# Nanobody edits at a helix and strand of a YdhG-like domain

The site on this YdhG-like domain-containing protein posed a mixed chemical problem. A helix, a loop and a strand presented acidic and basic side chains beside small nonpolar patches and exposed backbone. A nanobody had to cover this surface while making up for the water it displaced from polar groups.

Target sequence: MSNDWRATRVDEVRSLIVRAEPDITEEVKWRKPSNPDGVPTFSLDGLVLTLETYKDKIKVTFAKGASLPDPAKVFNASLDAGTRRAIDLKESDVLDPEAFVALVQAAVAVNRE

Starting nanobody: QVQLVESGGGLVQAGDSLRLSCAASGRTSSILGAGWFRQALGKEREFVAVIFFFLDLTYYTDSVKGRFTISRDNAKNTVYLQMNSLKPEDTAVYYCARTLILNLSRRRNLSLYDYWGQGTQVTVSS

Structure prediction before any mutation:
Amino acid sequence: MSNDWRATRVDEVRSLIVRAEPDITEEVKWRKPSNPDGVPTFSLDGLVLTLETYKDKIKVTFAKGASLPDPAKVFNASLDAGTRRAIDLKESDVLDPEAFVALVQAAVAVNRE
Amino acid sequence: QVQLVESGGGLVQAGDSLRLSCAASGRTSSILGAGWFRQALGKEREFVAVIFFFLDLTYYTDSVKGRFTISRDNAKNTVYLQMNSLKPEDTAVYYCARTLILNLSRRRNLSLYDYWGQGTQVTVSS
Repeated sequence: MSNDWRATRVDEVRSLIVRAEPDITEEVKWRKPSNPDGVPTFSLDGLVLTLETYKDKIKVTFAKGASLPDPAKVFNASLDAGTRRAIDLKESDVLDPEAFVALVQAAVAVNRE
Repeated sequence: QVQLVESGGGLVQAGDSLRLSCAASGRTSSILGAGWFRQALGKEREFVAVIFFFLDLTYYTDSVKGRFTISRDNAKNTVYLQMNSLKPEDTAVYYCARTLILNLSRRRNLSLYDYWGQGTQVTVSS
């Protein structure tokens, strides 16, 4: 197991995603020479979110984030994008677990409309 | 592009233990979980256990809970099934499997699993 805070944080986010929606499908996509590990993607009736690891942050991107109610202001990146919204998590950032679960559930609901 | 080799099967008496091993080779970096299934003579292949590699989450079919333990050694790309307190009804061909997909609700579905071993026979005499 890596002592890397990013690996630990990614597993915590996965735990919240599967808690929000046990029927969600994770698979790794978009492997390329510049990113041989690819990108974890999460889908249920369409793309819900992706989970990317960068040097100094974890980025969670909701494909249809602009359509989701976000009263807790969990989104903090891609705020000007037309469709997507993202959450950048640096090492010291705290993710509100209940607000995040609500976003995942809302994103799945949007795919089902 | 992934090859799976099971080992550890055999003939044992009721109450004995066995440990099955399943080594993976090839392009294993996209594998998100591993399962064990079994098929008794004249029956359909059925789910026994799964381990999803994030946090090593494990799930078992009810008839083996408390007796069987699935585990893995990531450095060796190997998954194990420790089978204790074996019963004659555990007699089956045991298959290991790997999935490129994580889906908790579909963990029992054969179609979730992309790669399969050839199977190893476990026979438990009364």

Both chains are numbered sequentially, without antibody-specific numbering. All structures and binding effects were predicted, not measured, and may be mistaken.

In the starting model, the binder's CDR3 followed target residues P22 to E26, from loop into strand. CDR2 lay against the target helix at D11, R14, S15 and V18, while CDR1 reached target E26 and R31. Edits always refer to the binder. Each trial was built on and compared with the reference, the best design up to that point, initially the starting nanobody.

## Trial 1: L32F and L102G

With L32F and L102G, computed binding went down. In CDR1, F32 kept leucine's contact with target E26 and added V28. In CDR3, G102 preserved the backbone hydrogen bond to E26, which needs no side chain. A hydrogen bond to target D23 passed from binder N103 to S105. Glycine may have loosened the loop, but neither edit was tested alone.

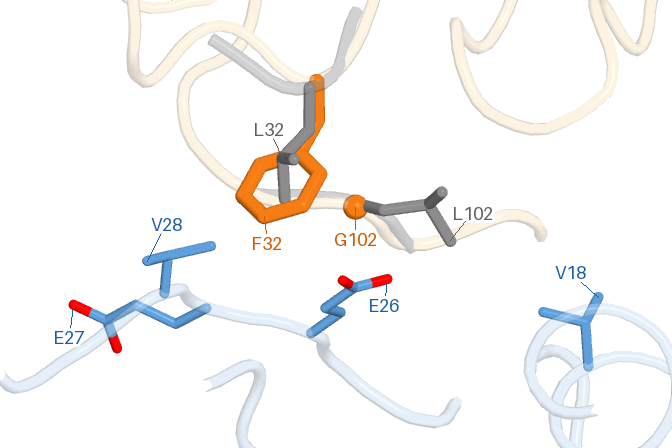
L102G and L32F near target V18, E26, E27 and V28, with old side chains gray, new ones orange and target residues blue. Throughout, dashed lines are the polar contacts of just the one model drawn; the text goes by what most predictions agree on, which may be fewer bonds.

## Trial 2: S30E and F54W

S30E with F54W gave a much poorer predicted binder. In CDR1, E30 replaced serine's hydrogen bond to target R31 with a salt bridge. In CDR2, W54 retained phenylalanine's contacts with target R14 and V18 but lost S15, and binder S105 again took over a bond from N103 to D23. The larger ring may have fitted the helix poorly, and an exposed salt bridge often gains little in water.

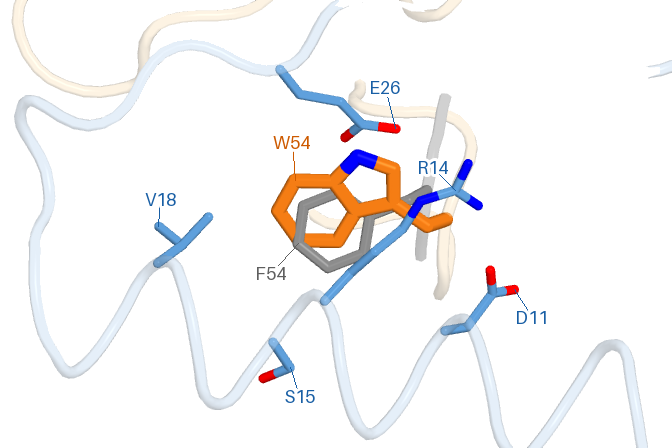
F54W beside target D11, R14, S15 and V18.

## Trial 3: L55M and S105G

The predicted effect of L55M and S105G was negative. M55 in CDR2 touched target D11 as leucine had. G105 in CDR3 kept the backbone bond to target P22 but lost the hydroxyl's bond to that backbone and the contact with D23. Binder N103 also lost a bond to D23, suggesting that serine had helped organize this turn.

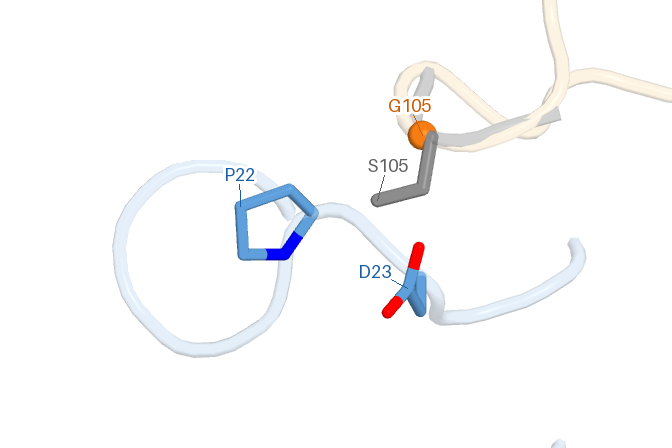
S105G beside target P22 and D23.

## Trial 4: L104V

L104V improved the modelled interface and became the reference. Valine at this CDR3 position retained the contact with target V18 and the backbone bond to P22, although leucine's packing against P22 was absent in this model. The contacts did not explain the gain. A shorter, β-branched side chain may simply have settled more easily against V18.

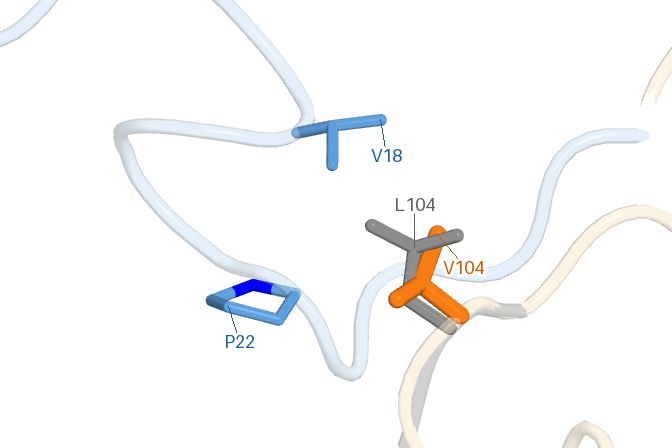
L104V beside target V18 and P22.

## Trial 5: L102E and N103S

After L102E and N103S, computed binding fell sharply, and no reliable complex emerged. Binder L102 had paired with the backbone of target E26, while N103 had hydrogen-bonded to T25 and to both the side chain and backbone of D23. Glutamate could have been repelled by E26, and serine was probably too short to replace the amide.

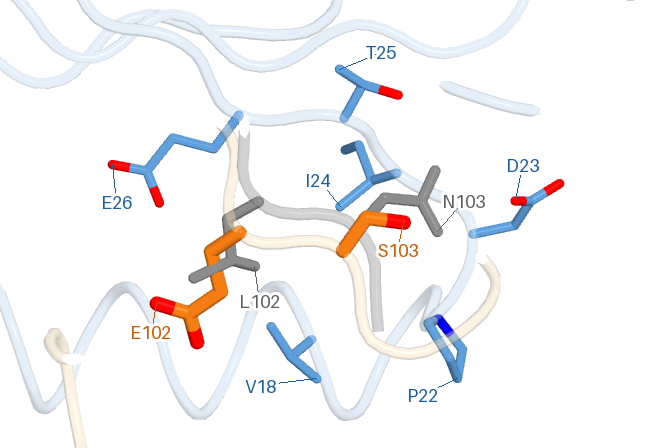
N103S and L102E overlaid on the reference pose, near target P22 to E26.

## Trial 6: L32K

L32K alone was predicted to be very harmful. Leucine had rested against target E26, and with lysine the nanobody could not be placed confidently. Although E26 offered an opposite charge, target R14 was also nearby, so repulsion may have contributed in this background.

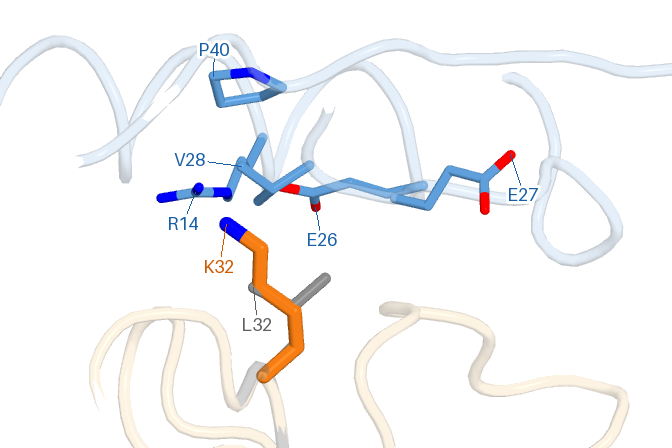
L32K overlaid on the reference pose, near target R14, E26, E27 and V28.

## Trial 7: S29M and N103T

The modelled interface deteriorated greatly with S29M and N103T. M29 in CDR1 only grazed target R31, where serine had made a backbone hydrogen bond. T103 still bonded to target T25 and touched D23, but no longer hydrogen-bonded to D23. Binder V104 lost its backbone bond to P22, and binder R106 its salt bridge to D23. This pattern suggested that asparagine had held neighbouring CDR3 residues in place.

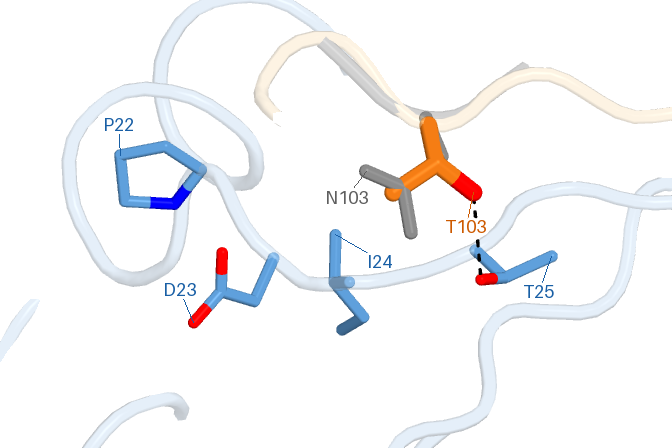
N103T beside target P22, D23, I24 and T25.

## Trial 8: I101H and R106E

I101H and R106E, both in CDR3, made a far poorer predicted binder, with no dependable pose. I101 had only brushed target T25, E26 and E27, whereas R106 had formed a salt bridge with D23. Charge reversal beside that aspartate was the likelier cause, although histidine was not excluded.

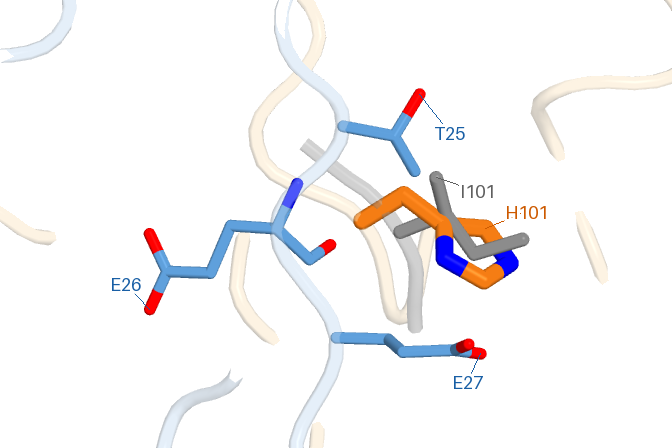
I101H overlaid on the reference pose, near target T25, E26 and E27.

## Trial 9: L32K and L55S

With L32K and L55S, computed binding went up, and the pair was carried forward. K32 gave up leucine's contact with target E26 and sat near the like-charged R14. S55 left target D11 and only skimmed S15. Binder F54 now reached D11 and L102 lay against E26, while S29 lost its bond to R31.

This variant differed from that of trial 6 only by L55S, so serine made the difference when lysine was present. The smaller residue may have let F54 settle onto the helix. Whether lysine itself helped remained unknown.

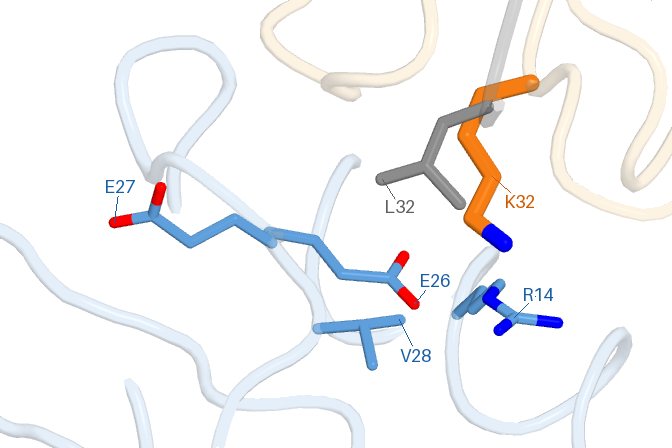
L32K near target R14, E26, E27 and V28.

## Trial 10: K32F and N103S

K32F with N103S had a strongly negative predicted effect and left the binding mode uncertain. Phenylalanine removed the positive charge near target R14, but serine removed the amide that bridged D23 and T25. Since F32 had allowed a defined complex in trial 1, albeit in another background, N103S was the stronger suspect.

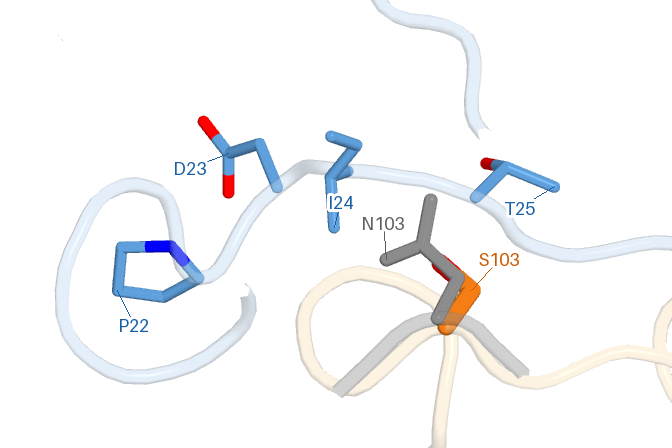
N103S beside target P22, D23, I24 and T25.

## Trial 11: F54R

F54R alone sent computed binding steeply down, and no convincing pose remained. Phenylalanine had covered target D11, R14, S15 and V18. Arginine could in principle pair with D11, but it replaced a flat nonpolar ring with a flexible cation beside R14. The helix appeared to favor that ring's shape and neutrality.

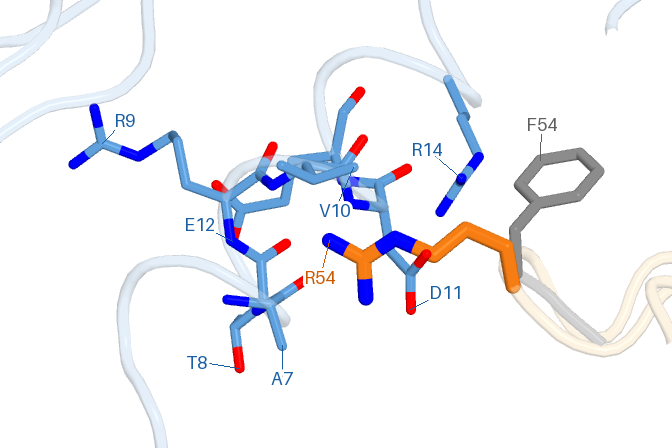
F54R overlaid on the reference pose, near target D11, E12 and R14.

## Trial 12: S55L and N103F

S55L and N103F were together predicted to be highly harmful, leaving no trustworthy complex. Replacing the serine near target S15 restored the K32 and L55 pairing of trial 6. Meanwhile, F103 could not supply asparagine's side-chain bonds to target D23 and T25. Either change could have been sufficient.

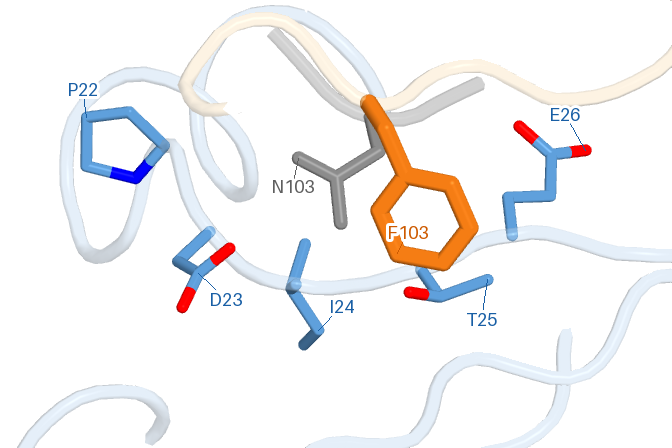
N103F overlaid on the reference pose, near target P22 to E26.

## Trial 13: K32H and N103L

With K32H and N103L, the modelled interface deteriorated severely and its geometry became uncertain. Histidine should have reduced the charge near target R14. Leucine is close to asparagine in size but lacks its amide, suggesting that bulk alone did not satisfy target D23 and T25.

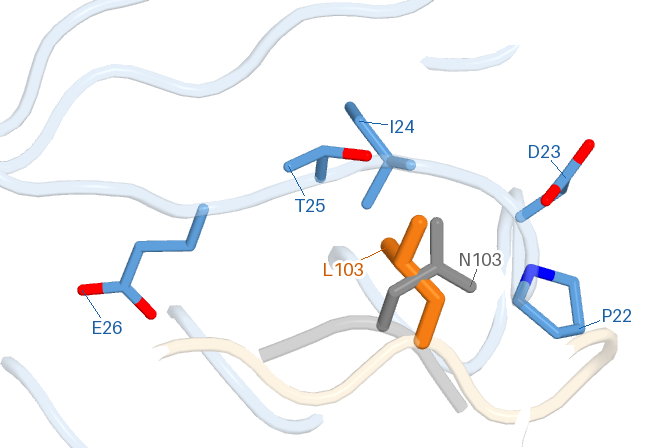
N103L overlaid on the reference pose, near target P22 to E26.

## Trial 14: I101T and N103L

The variant carrying I101T and N103L was a much poorer predicted binder and could not be positioned reliably. Threonine altered only a marginal contact with the target strand, whereas leucine removed the amide facing D23 and T25. N103L was shared with trial 13, making it the simplest explanation for both results.

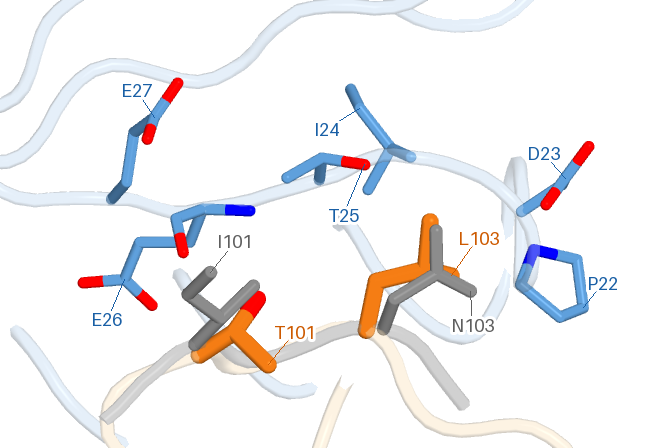
N103L and I101T overlaid on the reference pose, near target P22 to E27.

## Trial 15: L110A and D114N

L110A and D114N were predicted to be helpful and entered the reference. Neither CDR3 position contacted the target consistently before or after, so the contacts offered no explanation. Trimming a hydrophobic side chain may have changed the loop's conformation, or removing a negative charge may have eased approach to the acidic strand. Their contributions were not separated.

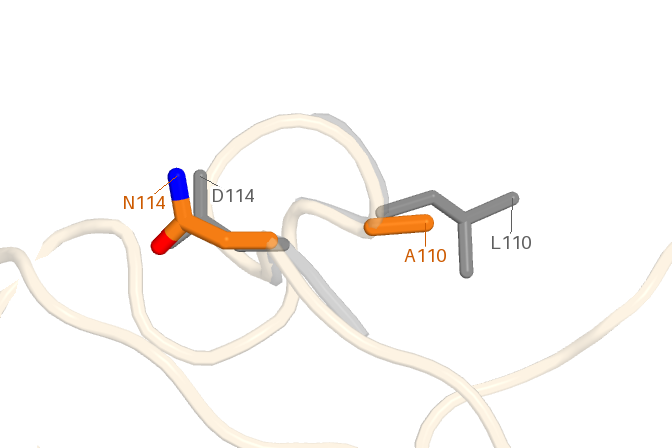
L110A and D114N, with no target residue close enough to be drawn.

## Trial 16: F54A and S105D

Computed binding dropped heavily with F54A and S105D, and the pose was unresolved. Alanine removed the ring spanning the target helix from D11 to V18. Aspartate replaced a hydroxyl that had bonded to the backbone of target P22 and D23, and probably brought a repulsive charge beside D23.

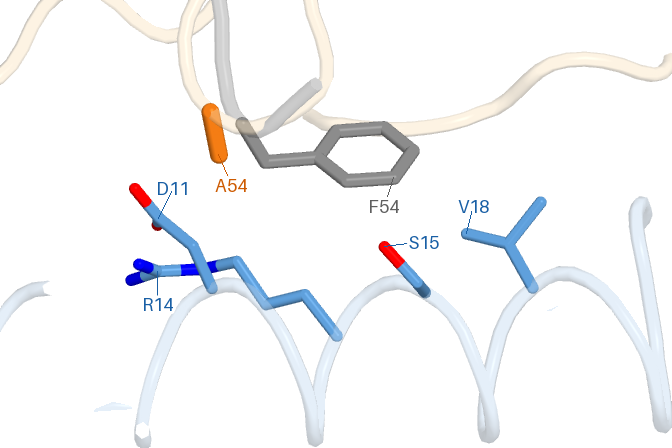
F54A overlaid on the reference pose, near target D11, R14, S15 and V18.

## Trial 17: F54L and N103V

The predicted effect of F54L with N103V was strongly negative, with no credible placement of the nanobody. Leucine kept nonpolar character at the target helix but lacked the broad aromatic face. Valine had no polar group for target D23 or T25. With both regions changed, the trial could not show whether leucine alone was tolerable.

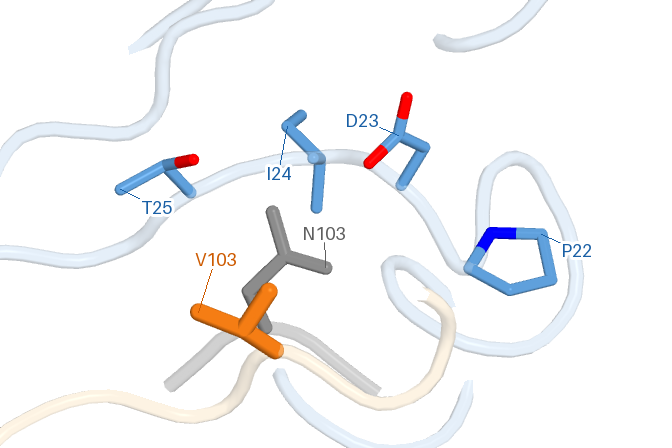
N103V overlaid on the reference pose, near target P22, D23, I24 and T25.

## Trial 18: F54E and V104L

F54E and V104L made the modelled interface deteriorate markedly, and no arrangement was well supported. Valine, which in this reference touched both target V18 and P22, reverted to a leucine that earlier complexes had accommodated. Glutamate was therefore the likelier cause, as it replaced the ring with a charge near acidic D11 and nonpolar V18.

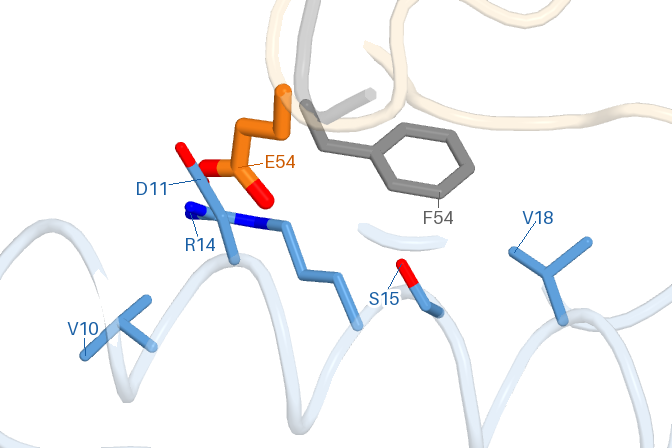
F54E overlaid on the reference pose, near target D11, R14, S15 and V18.

## The resulting design

The best design came from trial 15 and carried L32K, L55S, L104V, L110A and D114N. It was a far better predicted binder than the starting nanobody, with a confidently modelled interface.

Final nanobody: QVQLVESGGGLVQAGDSLRLSCAASGRTSSIKGAGWFRQALGKEREFVAVIFFFSDLTYYTDSVKGRFTISRDNAKNTVYLQMNSLKPEDTAVYYCARTLILNVSRRRNASLYNYWGQGTQVTVSS

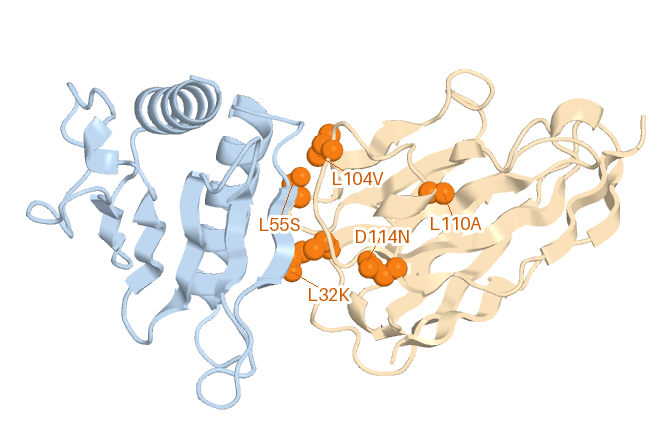
The final complex, with the target pale blue, the binder pale orange and side chains that differ from the start as orange spheres.

## What the predictions favored at this site

The predictions favored two anchors. One was binder F54, a neutral aromatic ring across target D11, R14, S15 and V18. The other was CDR3 residues 102 to 106, where L102 and V104 paired with the backbones of target E26 and P22, and the compact V104 also touched V18. N103 supplied an amide for D23 and T25, S105 a small hydroxyl for the loop backbone, and R106 a positive charge for D23.

Every variant that replaced F54 or N103 was a much poorer predicted binder, although only F54R was tested alone. Paired edits also argued against glycine at binder positions 102 and 105, and against acidic residues at 102, 105 and 106, near target D23 and E26. A salt bridge to target R31 was not enough to offset other changes, and the final interface did not rely on that residue. Around the anchors, context mattered: the models accepted binder K32 with a small serine at position 55, but not with leucine there.